Side chains at the interface of a minibinder and an HTH Mu-type domain

The target is an HTH Mu-type domain-containing protein from Alphaproteobacteria. The site spans helices, strands and the loops between them, and the binder is a 92-residue miniprotein.

Target sequence: MMRKGLSSRVLTERASNDPQRMRARKTEAKIMEMMPIRVWLSCTAVARLIGIPDDRKTRARLDRLAHDGKIERKREQGTHGPVYLFRRVS

Starting binder: SSNKKLIDELISVLKEKLKKYKKNKQIRTLIIIAIHSLEEVSSVDTGSLISITKRLREAKESEISSLAKEAVEAAKESGDFVLEIVFDPEEQ

The predicted pose of the binder on its target:
Amino acid sequence: MMRKGLSSRVLTERASNDPQRMRARKTEAKIMEMMPIRVWLSCTAVARLIGIPDDRKTRARLDRLAHDGKIERKREQGTHGPVYLFRRVS
Amino acid sequence: SSNKKLIDELISVLKEKLKKYKKNKQIRTLIIIAIHSLEEVSSVDTGSLISITKRLREAKESEISSLAKEAVEAAKESGDFVLEIVFDPEEQ
């Protein structure tokens, strides 16, 4: 039987203190603080709104927030193919 | 060009309203979106620019969100608009 062991707790503590994870959570908080209600924004529009780069990290932050149910995501047909749009739940 | 001057005038008025209403989160965000939308395009319908700017100068707080939305929609009509911004039909 695998013990609920020291290594499991140690790995959890190391992950929670990871500087990259802390930066990700700070960016997610800024998105939630500035994200408007009742308007759908592409990742590009969100990045421009909050003054961060429009890159894969920013998209990952939006995807995580949507997966966690903190914002909504939908797929729409854009001018150059499908695009994901994001909106604050409320 | 004279269109660019009109775009810059509308941006200037939006910035004035931003300062006035900065504590209203939704108004602040919609104004910022409108400013960035206008900055992304080379031209906007001249009649729309003149009409929106005139109404924005005289607008009550309750009218600011609608006028910011109108500015975004006018910018979206440009062929070089690259931001994807879609208002919920229930937005006013």

Every structure and outcome here comes from computation, not measurement.

In the starting model, the binder's second helix lies against target P36, L41, R48 and L49, while binder residues 84 to 88 pair backbone to backbone with target S42, W40 and R38. Each mutation is made in the incumbent, the best binder so far, and judged against it.

We begin with F87S in the binder's strand, where the phenylalanine rests against target V39. The complex is predicted to show greatly impaired binding. The mutant cannot be placed reliably on the target, so we can only infer that a small polar residue removes an important hydrophobic contact.

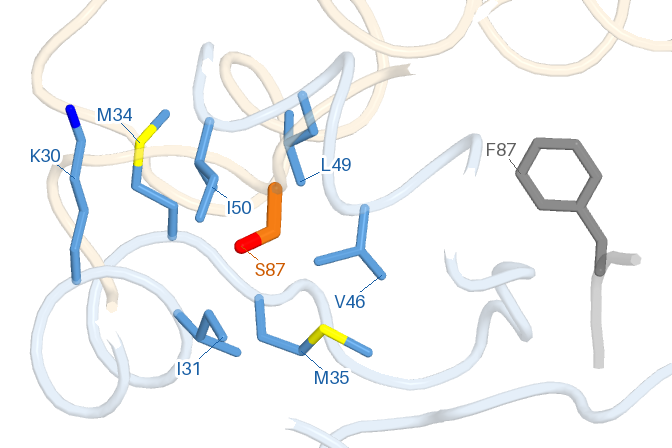
F87S laid onto the earlier pose near target M34, M35, V46 and L49, with the old side chain gray, the new one orange and target residues blue. Dashes in these pictures mark polar contacts in a single prediction; the text counts only contacts that most of the models share.

E91R reverses a charge in the binder's tail, which grazes target R38. Should it be adopted, the target is expected to be held about equally tightly. Arginine also just brushes R38, probably too loosely for charge to matter.

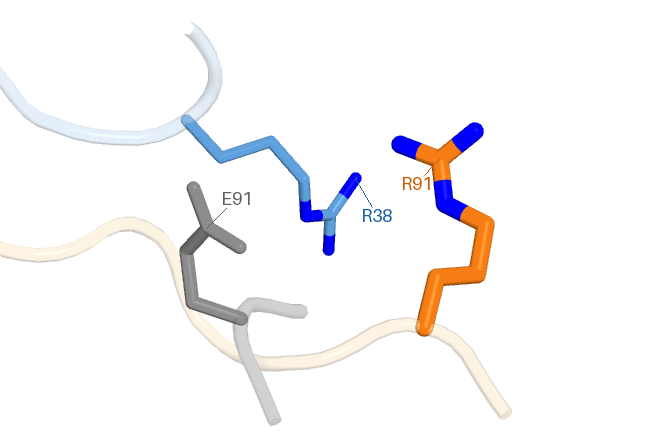
E91R beside target R38, with the old binder laid onto the new pose.

E40R makes the same swap in the second helix, where the glutamate forms a salt bridge with target R48. It is predicted to weaken binding sharply. No dependable binding arrangement emerges, plausibly because attraction has given way to repulsion.

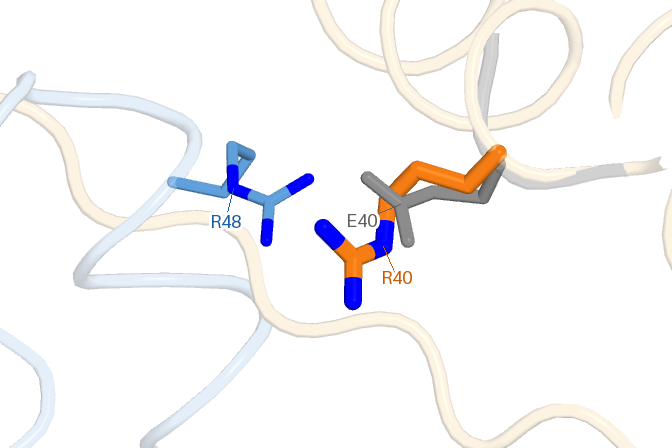
E40R laid onto the earlier pose beside target R48.

V82R changes a binder loop residue with no lasting target contact. Under this mutation, predicted binding is far better, and the mutant becomes the incumbent. The arginine has no steady partner in this model either, although binder I33 gains contact with target P36 and binder E91 forms a salt bridge with target R38. Contacts at position 82 itself do not explain the gain.

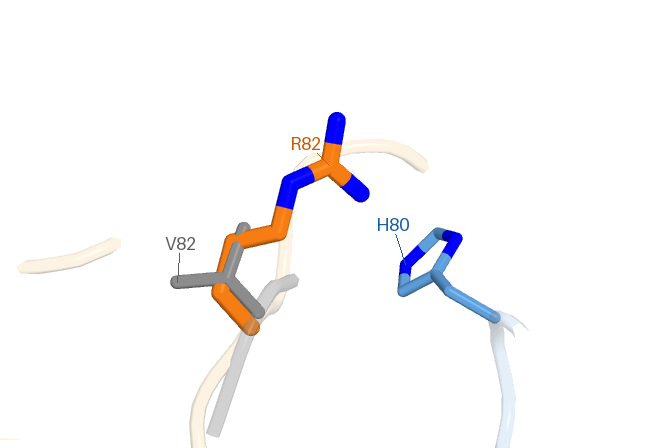
V82R near target H80.

V86Y alters a strand residue whose backbone hydrogen-bonds to that of target W40. The binder bearing it is predicted to outperform the incumbent, and the mutation is kept. Tyrosine preserves the pairing and reaches target L85, while binder I33 picks up target L49. The longer side chain probably adds packing that valine cannot supply.

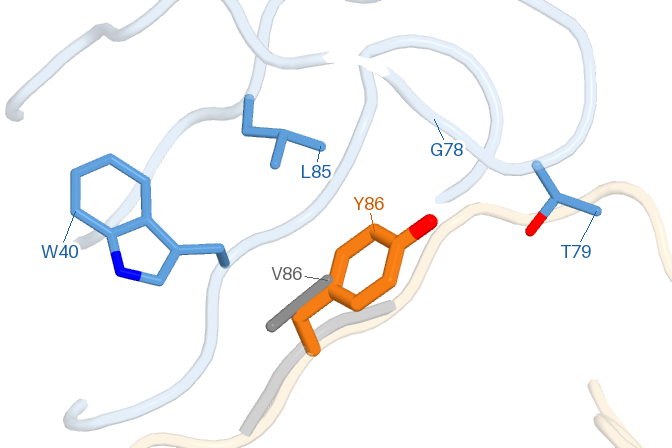
V86Y with target W40, G78, T79 and L85.

Y86R replaces that ring, which lies against target L85. Following this mutation, the modelled complex shows impaired binding. Arginine retains the W40 and L85 contacts, and adds a salt bridge to target E76 and a hydrogen bond to the backbone of target Q77, but binder I33 loses target L41. The new polar bonds may not repay the cost of shedding water and giving up packing.

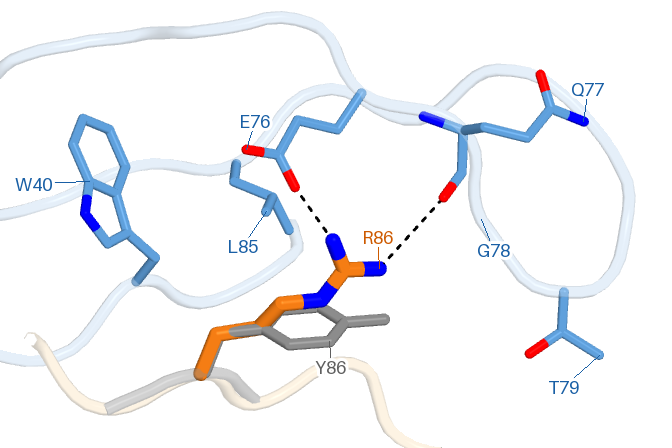
Y86R with target W40, E76, Q77 and L85.

F81W enlarges a binder loop residue that only skims target H80. With it, the target is predicted to be held far more weakly. Tryptophan makes the same marginal contact, and binder I33 loses target L49. These small changes leave the size of the drop unexplained.

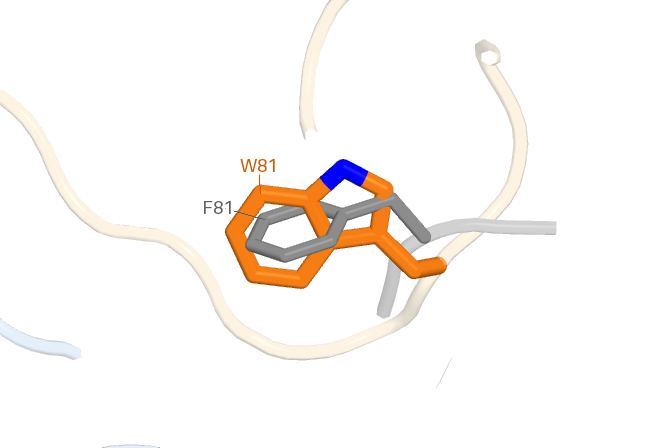
F81W, with no target residue close enough to be drawn.

T29G removes a second-helix side chain that touches target M34, P36 and L49, at a position that also hydrogen-bonds to the M34 backbone. The mutation is predicted to strengthen binding and joins the incumbent. Glycine hardly meets those residues, but its neighbours gain: binder Q26 contacts target I37, binder L30 contacts target P36, and binder R28 bonds to the backbone of target E33. Although glycine usually costs helix stability, here it may let the helix settle closer.

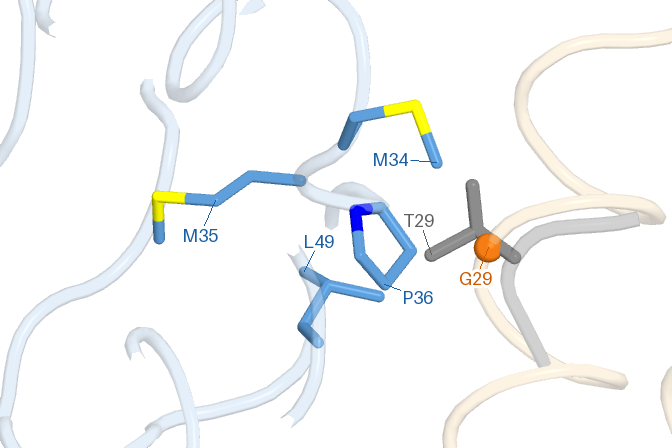
T29G with target M34, M35, P36 and L49.

I85F changes the strand residue that sits against target L41. Computed binding is much worse. Phenylalanine still meets L41, but the adjoining binder loop rearranges. Its R82 loses the contacts it has by now made with target H80, and its E84 trades packing against target S42 for target T79, while gaining a hydrogen bond to S42. The ring may be too bulky for this spot.

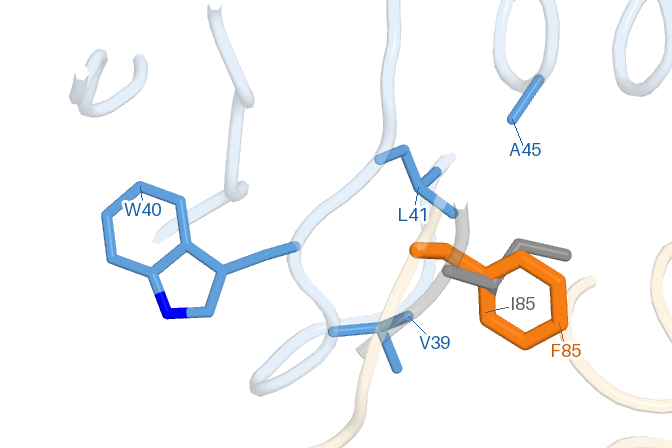
I85F with target V39, W40, L41 and A45.

F87L returns to the phenylalanine on target V39. This binder is predicted to underperform the incumbent. Leucine still touches V39, so taken with serine's larger loss, the result suggests that hydrophobicity helps and a broad ring serves better still.

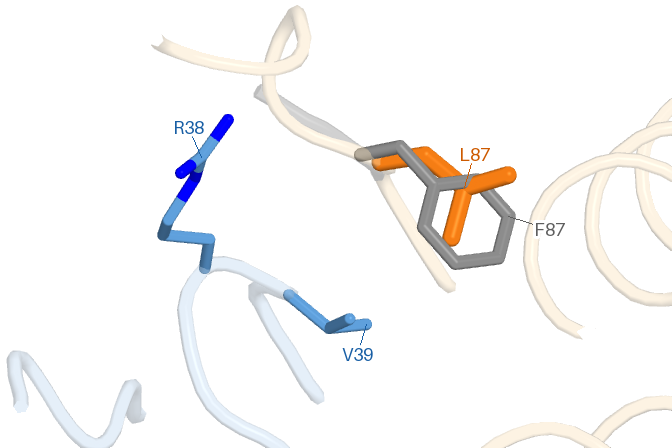
F87L with target R38 and V39.

G29W puts the largest side chain where glycine scarcely reaches target M34, P36 and L49. The complex is predicted to show severely impaired binding. Tryptophan engages these residues and bonds to the M34 backbone, and binder I33 regains L49. However, binder Q26 stops packing against target I37, and binder R28 loses its hydrogen bond and salt bridge to target E33. As with threonine, bulk here seems to come at the neighbours' expense.

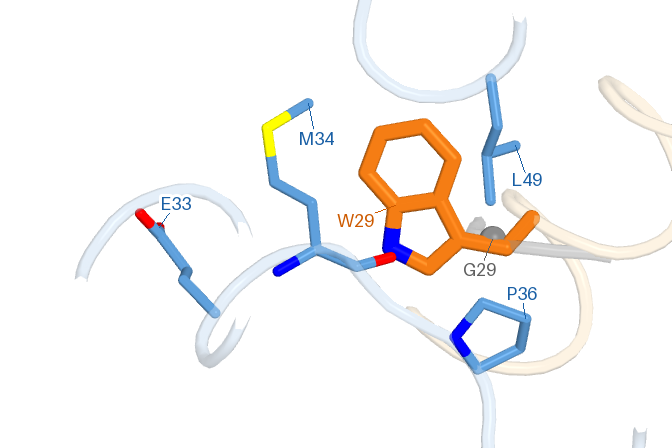
G29W with target E33, M34, P36 and L49.

R82W replaces the loop arginine that lies against target H80 and hydrogen-bonds to it. The target is expected to be held about as tightly, so arginine stays. Tryptophan keeps the packing without that bond, while the backbone of binder F81 bonds to H80. A large side chain may matter more here than a positive charge.

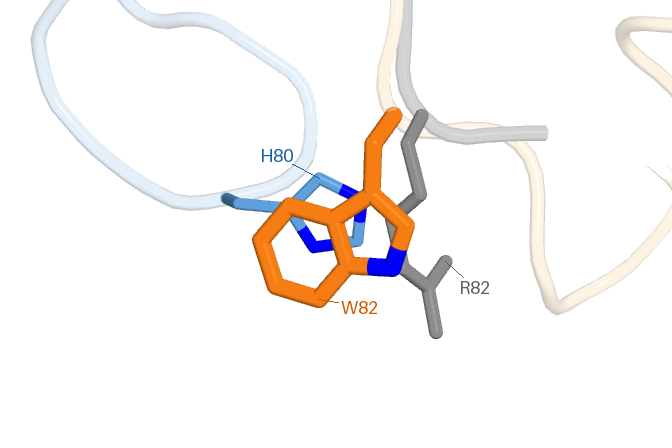
R82W beside target H80.

E40R is now tried in the current incumbent, whose glutamate still pairs with target R48. It is predicted to weaken binding. This time the binder can be placed, but its arginine makes only glancing contact with R48, again pointing to the lost salt bridge.

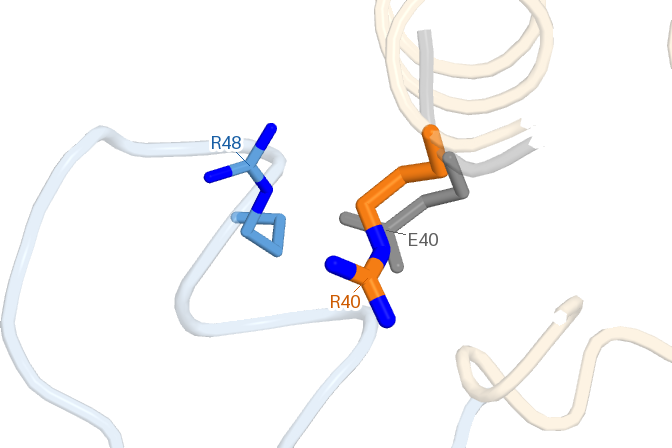
E40R beside target R48.

L30Y changes a second-helix residue resting on target P36. Predicted binding is essentially unaffected, and leucine remains. Tyrosine keeps that contact and hydrogen-bonds to the backbones of target I37 and R38, perhaps merely replacing bonds to water.

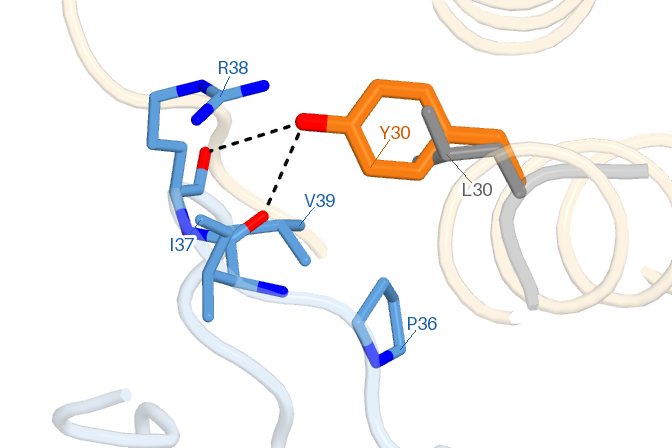
L30Y with target P36, I37, R38 and V39.

E91K reverses the charge of the tail glutamate, which at this stage has no stable target partner. The mutant is predicted to perform like the incumbent and is not kept. Lysine finds no partner either, consistent with a peripheral position.

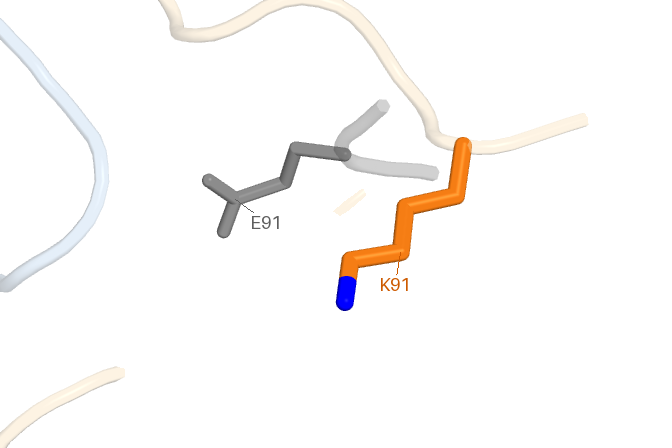
E91K, with the old binder laid onto the new pose and no target residue near enough to draw.

E84D shortens a binder loop residue that pairs with the backbone of target S42, touches target S42 and G78, and hydrogen-bonds to target T79. The modelled complex shows roughly unchanged binding, and glutamate stays. Aspartate keeps only the backbone pairing, and binder R82 lets go of target H80, suggesting that the lost contacts contribute little.

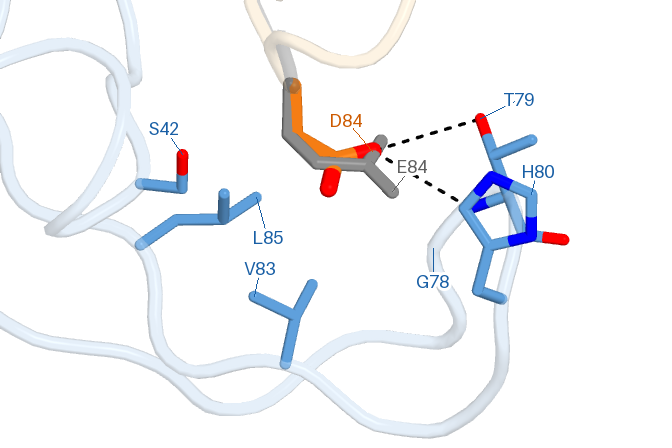
E84D with target S42, G78, T79 and H80.

I33F enlarges the second-helix residue nestled against target P36 and L41. Should it be adopted, the target is predicted to be held much more weakly. The ring keeps L41 but leaves P36 for target A45 and L49, and binder K25 loses its salt bridge with target E33. The extra volume probably displaces the helix.

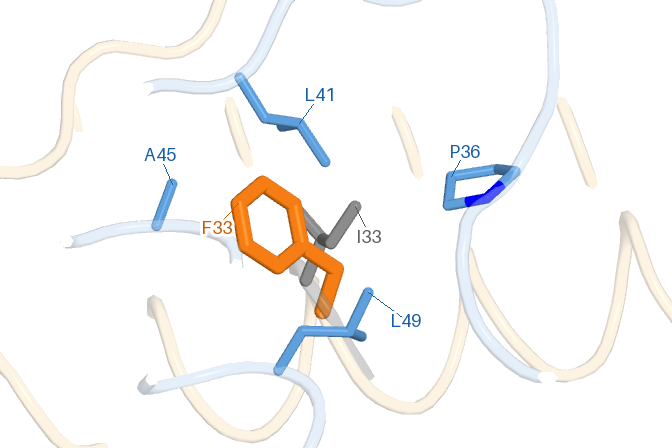
I33F with target P36, L41, A45 and L49.

The best design overall carries T29G/V82R/V86Y. Its interface is modelled with confidence, and it is predicted to bind far better than the start.

Final binder: SSNKKLIDELISVLKEKLKKYKKNKQIRGLIIIAIHSLEEVSSVDTGSLISITKRLREAKESEISSLAKEAVEAAKESGDFRLEIYFDPEEQ

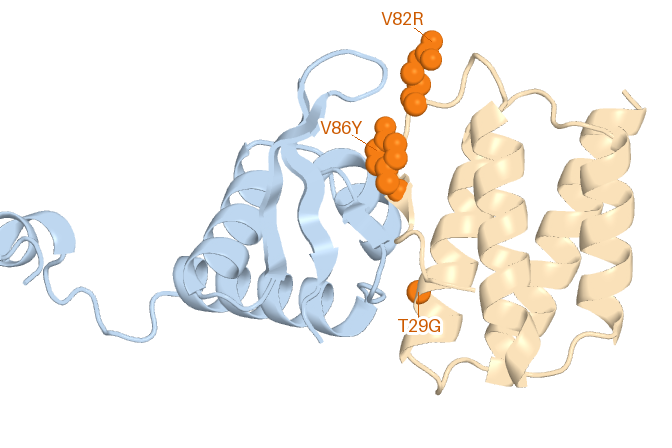
The final complex, with the target pale blue, the binder pale orange and the side chains that differ from the start as orange spheres.

Against this target, the predictions favor a paired strand beside a closely seated helix. Binder residues 84, 86 and 88 bond through their backbones to target S42, W40 and R38. The preferred strand side chains are isoleucine at 85 against target L41, tyrosine at 86 against target L85, and phenylalanine at 87 against target V39. In the preceding loop, arginine and tryptophan both serve at 82.

On the helix, the predictions favor glycine at 29, apparently letting its neighbours reach target E33, P36 and I37, along with isoleucine at 33 and glutamate at 40 facing target R48. They tolerate the changes tried at binder positions 30, 84 and 91. They argue against extra bulk at binder positions 29, 33, 81 and 85, smaller residues at 87, and arginine at 40 or 86, even where the replacement makes new contacts of its own.